Researcher: The target is a DnaJ-like heat shock protein from an unclassified Synechococcus, possibly just one domain of it.

Target sequence: MYAPIDRMIGEVINPFPAQFKALSADPYDDELMEAFCSYLETSSRKMERVKTLFQSLPTPASARGFGLSVYHCLSEVEDALAELERYTMGYVDNYLHDGREMLREAKQRRKRLQDERRRLDIL

The starting design is a 71-residue minibinder: MSQAEKNFIKAFKAYLKALDELVEAFEEVGGDLEALRRTEAYKRYVEVSNMLAHAYSMYIEDRARRRRLGL

The two are predicted to dock like this:
């Protein structure tokens, strides 16, 4: 995983457990939901900006596979954010469940990419 | 490990470092792609990307030769 991108992904993913706990405790708190919506919007813009950079960069063929894996991780985070945004619009429990599952998948891919980078650095 | 493989790994590590620095420069210019392209980080990214492409080509040719010779 590219170190600055990994930091950005962590900044997006790491606050979610506390946010989900707070929403579960009081799902009718308008201020809490508004803060959650604002967080989703800010995080989505951050992820889109990084994806746009990746789409714009000339990438040598030998690095394409690694770059594609990073792009997939960013896309999984972005998809999770979009699903959670749908939850905030209609309060459909399936959107919340699916968004949380997508975050879990993104976290697993992030972990694999971190491990891959560490293995390469040791060579 | 062959010398060609060692050279490729070194070039790939340099590429990853250049990309890390490029992402940091992208944040420093506020996400402006046109401004990014004018930075020294972008120039170095392009240079290191070209070096990686060359090292990869040499590595692939060496690997193919070794397989043909049973090495």
């Amino acid at each position: 995983m590219y170190a600055p991108i990994d930091r950005m992904i962590g900044e997006v993913i790491n606050p979610f457990p506390a946010q989900f706990k707070a929403l579960s405790a009081d799902p009718y708190d308008d201020e809490l939901m508004e803060a959650f919506c604002s967080y989703l919007e800010t995080s989505s813009r951050k992820m889109e900006r990084v994806k746009t950079l990746f789409q714009s960069l000339p990438t040598p063929a030998s690095a394409r596979g690694f770059g594609l894996s990073v792009y997939h991780c960013l896309s999984e985070v972005e998809d999770a954010l979009a699903e959670l945004e749908r939850y905030t619009m209609g309060y459909v429990d399936n959107y919340l469940h699916d968004g949380r599952e997508m975050l879990r998948e993104a976290k697993q891919r992030r972990k694999r990419l971190q491990d891959e980078r560490r293995r390469l650095d040791i060579l | 490990m062959s010398q060609a493989e060692k050279n490729f790994i070194k070039a790939f590590k340099a590429y990853l470092k250049a990309l890390d620095e490029l992402v940091e420069a992208f944040e420093e210019v506020g996400g402006d792609l046109e401004a990014l392209r004018r930075t020294e980080a972008y120039k170095r990214y392009v240079e290191v990307s070209n070096m990686l492409a060359h090292a990869y080509s040499m590595y692939i040719e060496d690997r193919a030769r070794r397989r043909r010779l049973g090495l």

Where does it sit?

Modeller: Mainly its first and third helices lie against target helices and the loop from Leu57 to Pro60. Every effect on binding described here comes from computed structures and interfaces, not from experiment. Each variant is compared with the baseline, the best design so far.

Researcher: What does the swap Y45F do? The binder's Tyr45, in helix 3, packs against the target's Leu57 and Pro58 and hydrogen-bonds to the Pro58 backbone.

Modeller: Predicted affinity is lower, so Tyr45 stays. Phenylalanine keeps both packing contacts but lacks the hydroxyl, suggesting that the hydrogen bond matters.

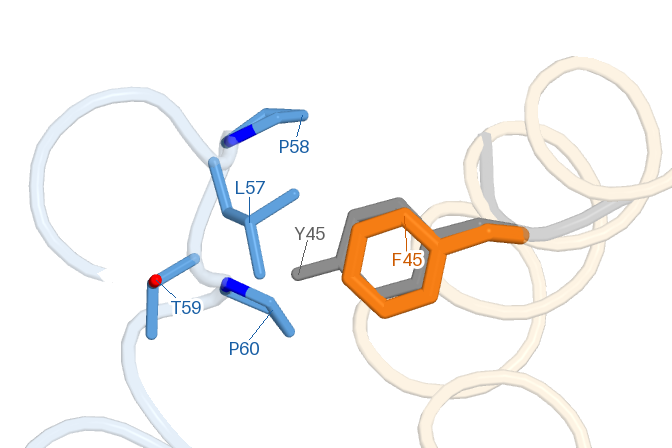
Y45F beside target residues Leu57 to Pro60, with the old side chain gray, the new one orange and the target blue. In every panel, a dashed line is a polar contact in that particular model; some don't hold up in repeat predictions, and the text doesn't count them.

Researcher: And L22A? Leu22, in binder helix 1, rests against the target's Leu57.

Modeller: It gives lower predicted affinity and is dropped. Alanine makes no lasting contact. The binder's Tyr42 now meets Leu57 and its Val23 meets the target's Leu53, but these apparently cannot replace the lost hydrophobic packing.

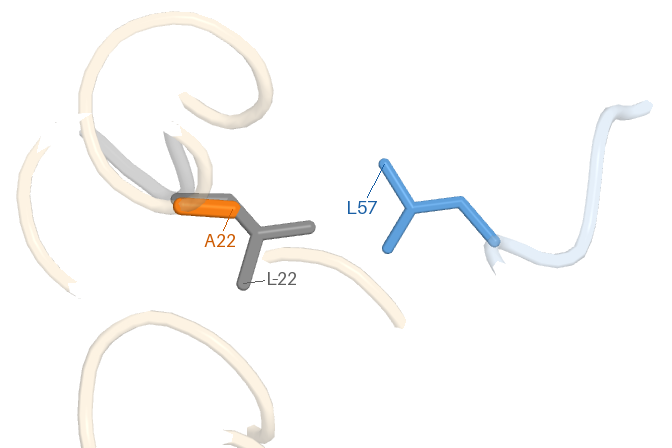
L22A with the target's Leu57.

Researcher: Tyr15, also in helix 1, covers the target's Pro60 and Ala63. What happens with Y15L?

Modeller: Predicted affinity is much lower, and the baseline keeps tyrosine. Leucine touches Pro60 but not Ala63. Its branched side chain may fit this spot less well than a flat ring.

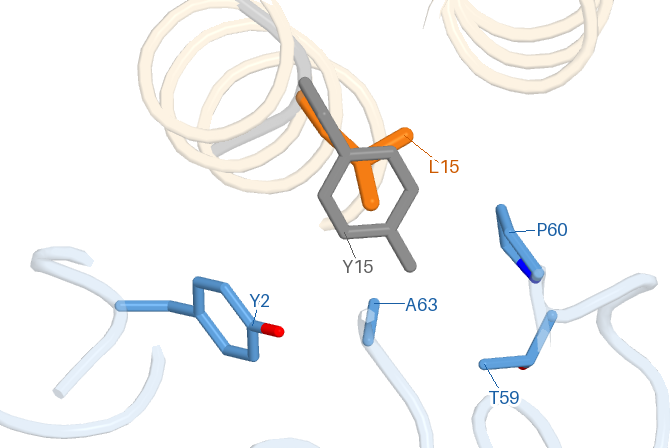
Y15L near the target's Tyr2, Pro60 and Ala63.

Researcher: How about F26G? Further along that helix, Phe26 lies against the target's Arg49 and Leu53.

Modeller: Much lower predicted affinity rules it out. The variant cannot be placed reliably on the target, so its contacts are unknown. Glycine removes the whole ring and tends to destabilize helices, and either could be responsible.

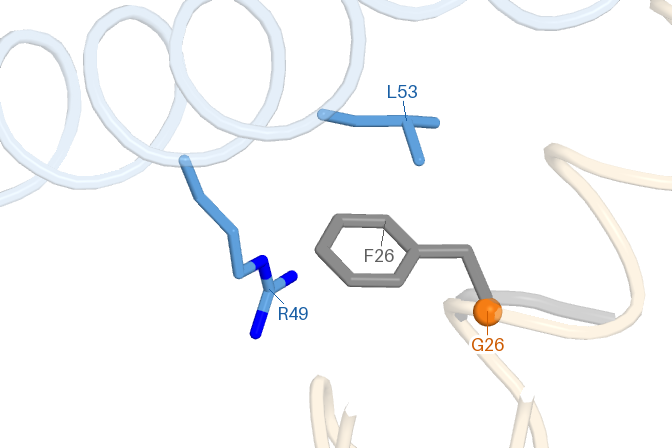
F26G laid onto the earlier design's pose, with the target's Arg49 and Leu53.

Researcher: Val46, in binder helix 3, has no consistent contact with the target. What does V46I do?

Modeller: Predicted affinity is higher, making this the baseline. Isoleucine just grazes the target's Pro58. Its extra carbon may fill a small gap, though so light a contact is only a partial explanation.

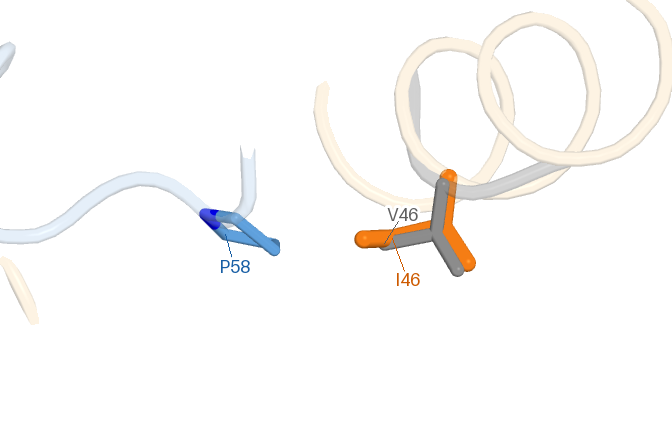
V46I beside the target's Pro58.

Researcher: In binder helix 2, Leu33 sits against the target's Leu53 and Ser56. What about L33M?

Modeller: Predicted affinity is essentially unchanged, and leucine stays. Methionine meets the same two residues, so either hydrophobic side chain seems to serve.

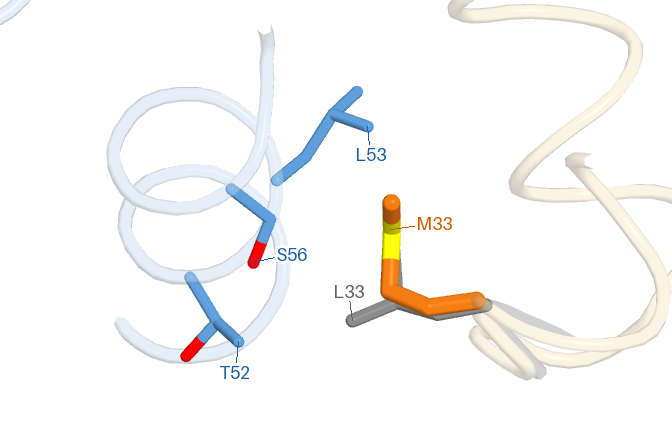
L33M with the target's Thr52, Leu53 and Ser56.

Researcher: Phe8, early in binder helix 1, leans on the target's Ser62. How does F8H fare?

Modeller: With higher predicted affinity, it joins V46I in the baseline. Histidine hydrogen-bonds to Ser62. A ring with polar nitrogens plausibly suits the serine hydroxyl better than a hydrocarbon ring does.

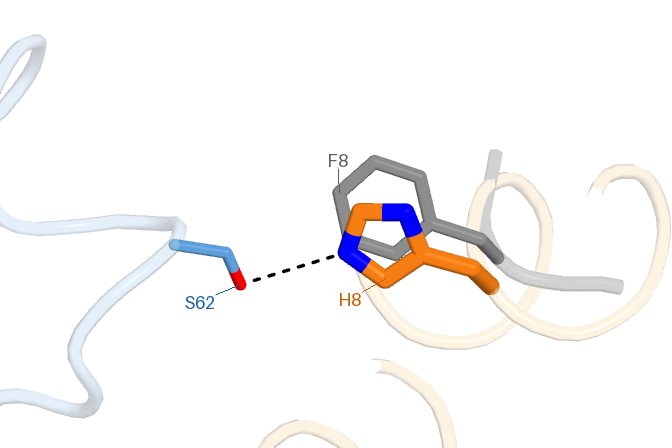
F8H beside the target's Ser62.

Researcher: What about K17Q with L52F? The binder's Lys17, in helix 1, brushes the target's Arg117, and its Leu52, in helix 3, packs against the target's Pro60.

Modeller: Together they give much lower predicted affinity, and neither is kept. Gln17 has no stable contact, while Phe52 meets the target's Ser62 and Ala63 instead of Pro60. The binder loses His8's hydrogen bond and Phe12's contact with Ala63. The larger ring may crowd its neighbors, but the two swaps' effects cannot be separated.

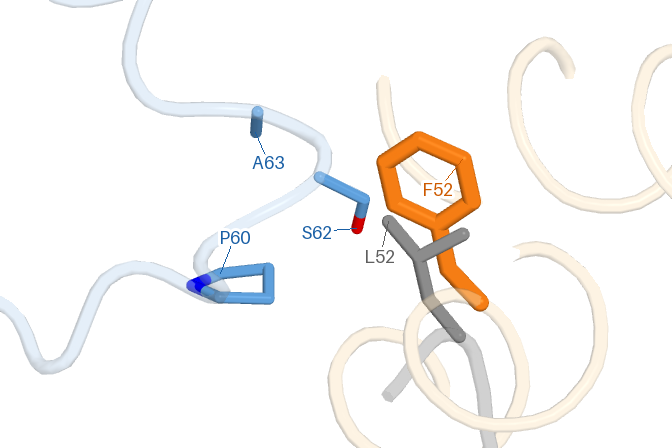
L52F among the target's Pro60, Ser62 and Ala63.

Researcher: Leu19, midway along binder helix 1, touches the target's Tyr2 and Phe54. What comes of L19F?

Modeller: There is no real change in predicted affinity, so Leu19 remains. Phenylalanine reaches the target's Ile5, Phe54, Leu57 and Phe66, but Tyr2 loses contact with both this position and the binder's Leu16. Gains and losses may cancel.

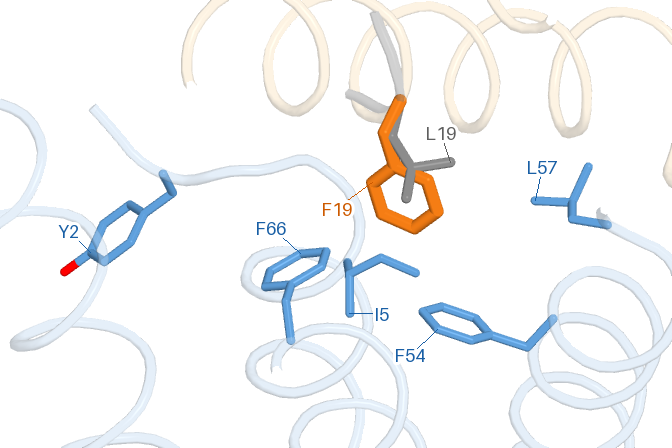
L19F with the target's Tyr2, Ile5, Phe54, Leu57 and Phe66.

Researcher: And L22V with A53N? The binder's Leu22 packs against the target's Leu57, while Ala53, in binder helix 3, only skims the target's Pro60.

Modeller: Predicted affinity is higher, and both enter the baseline. Valine, unlike alanine, still reaches Leu57. Asn53 packs against Pro60 and hydrogen-bonds to the backbone of the target's Ala61. That bond is a plausible contributor, though neither swap can be credited alone.

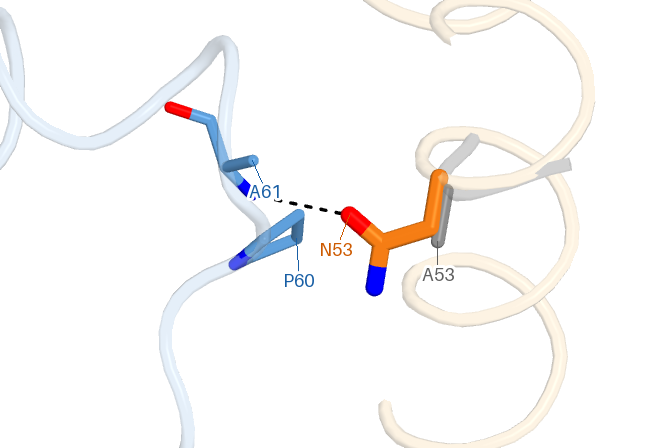
A53N with the target's Pro60 and Ala61.

Researcher: Gly30, in a binder loop, lightly touches the target's Arg49. What does G30D do?

Modeller: It leaves predicted affinity about level and is not adopted. Aspartate forms a salt bridge with Arg49, while the binder's Leu33 loses the target's Leu53. The lost packing, or the cost of taking water from the charges, may offset the bridge.

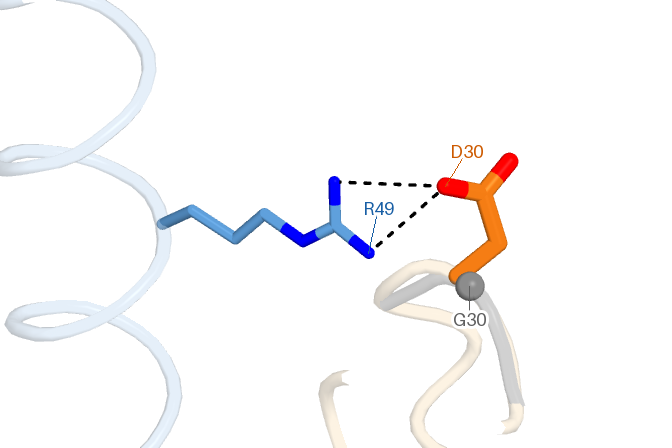
G30D beside the target's Arg49.

Researcher: Back to the binder's Tyr15, over the target's Pro60 and Ala63: what about Y15E?

Modeller: Predicted affinity stays about the same, and tyrosine is retained. Glutamate keeps Pro60 and hydrogen-bonds to the target's Tyr2, which also regains contact with the binder's Leu16. So a ring is not essential. Both leucine and glutamate lose Ala63, but glutamate may compensate through that bond, although the baselines differ.

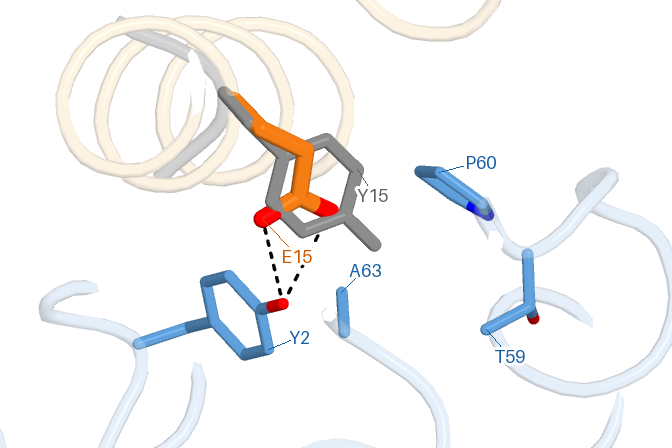
Y15E near the target's Tyr2, Pro60 and Ala63.

Researcher: The binder's Leu52 rests on the target's Pro60. How does L52V compare?

Modeller: Predicted affinity hardly moves, so the baseline stands. Valine still packs against Pro60, suggesting that a smaller aliphatic side chain is enough.

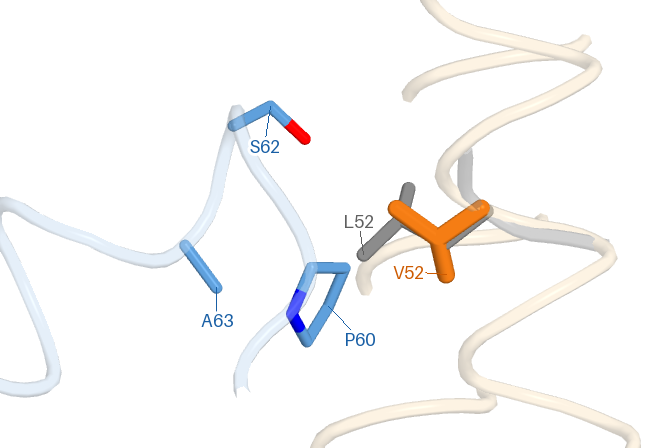
L52V with the target's Pro60, Ser62 and Ala63.

Researcher: What about D20W with G31D? Asp20, in binder helix 1, packs against the target's Ala3 and Pro4 and forms a salt bridge with its Arg117. Gly31, in the binder's loop, grazes the target's Arg49.

Modeller: The pair has lower predicted affinity and is set aside. Tryptophan keeps the packing but loses the bridge. Asp31 packs against Arg49 and makes a salt bridge there, while the binder's Leu33 loses the target's Leu53. The bridge given up may be worth more than the one gained, though this variant alone cannot show it.

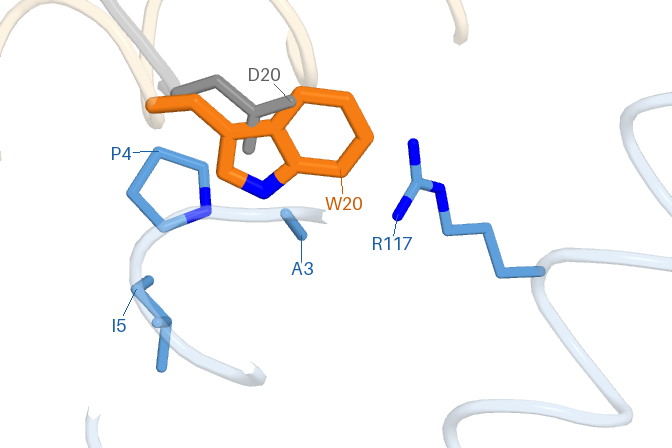
D20W with the target's Ala3, Pro4, Ile5 and Arg117.

Researcher: Lys13, in binder helix 1, packs against the target's Leu120 and hydrogen-bonds to the backbone of its Leu120 and Leu123. What happens with K13L?

Modeller: Lysine stays, because predicted affinity is lower with leucine. Packing on Leu120 survives, but both hydrogen bonds go. Backbone carbonyls at the end of this target helix probably favor a positively charged donor.

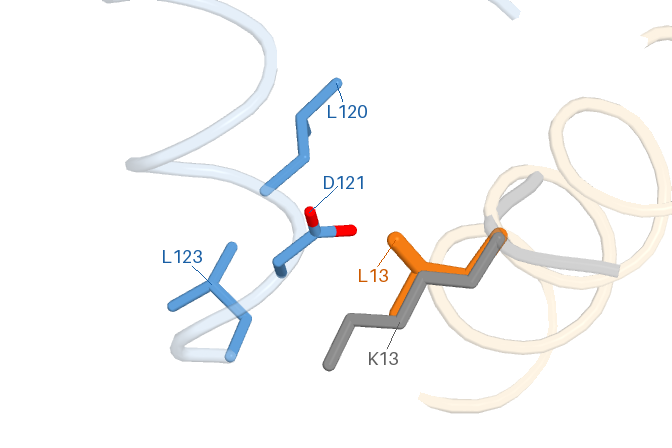
K13L beside the target's Leu120, Asp121 and Leu123.

Researcher: And D20W alone, replacing the aspartate that touches the target's Ala3 and Pro4 and pairs with its Arg117?

Modeller: Predicted affinity is much lower, so Asp20 remains. Tryptophan again packs against Ala3 and Pro4 without the salt bridge, which points to that charge pair as important. The milder loss with G31D present suggests that Asp31 partly compensates.

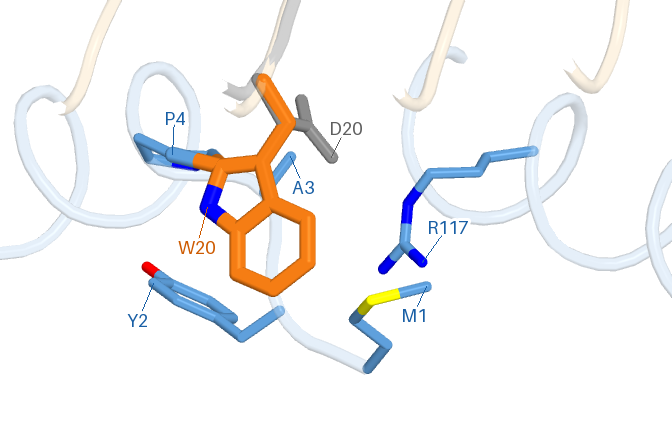
D20W near the target's Tyr2, Ala3, Pro4 and Arg117.

Researcher: Which design is best overall?

Modeller: The one carrying F8H, L22V, V46I and A53N. Its predicted affinity is much higher than the starting design's, and its interface is modelled with confidence.

Final sequence: MSQAEKNHIKAFKAYLKALDEVVEAFEEVGGDLEALRRTEAYKRYIEVSNMLNHAYSMYIEDRARRRRLGL

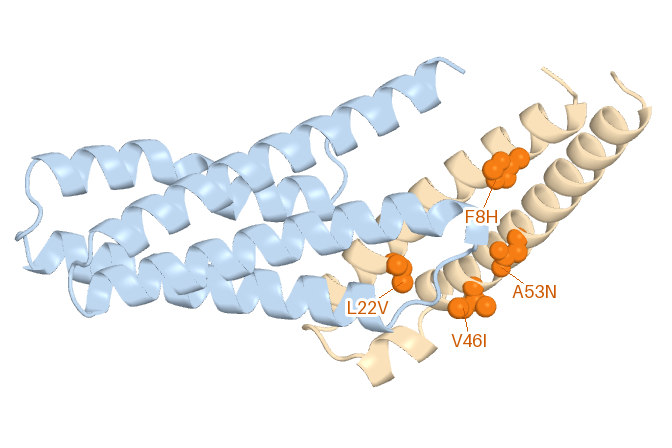
The final complex, with the target pale blue, the binder pale orange and side chains that differ from the start as orange spheres.

Researcher: What does this target want from a binder?

Modeller: The predictions favor hydrophobic packing supported by well-placed polar groups. On the binder, that means Phe26 against the target's Arg49 and Leu53, at least a valine at 22 for its Leu57, and isoleucine at 46 for its Pro58. Binder position 15 takes tyrosine, or glutamate able to reach the target's Tyr2.

The favored polar pairings, binder first, are Asp20 with Arg117, His8 with Ser62, Lys13 with the Leu120 and Leu123 backbone, and Tyr45 with the Pro58 backbone. Asn53 with the Ala61 backbone may help too.

Binder positions 19, 33 and 52 tolerate the modest hydrophobic swaps tried singly. The predictions argue against leucine at 15, alanine at 22, glycine at 26 and possibly a bulky ring at 52, and against trading the polar groups at 13, 20 or 45 for hydrophobic surface.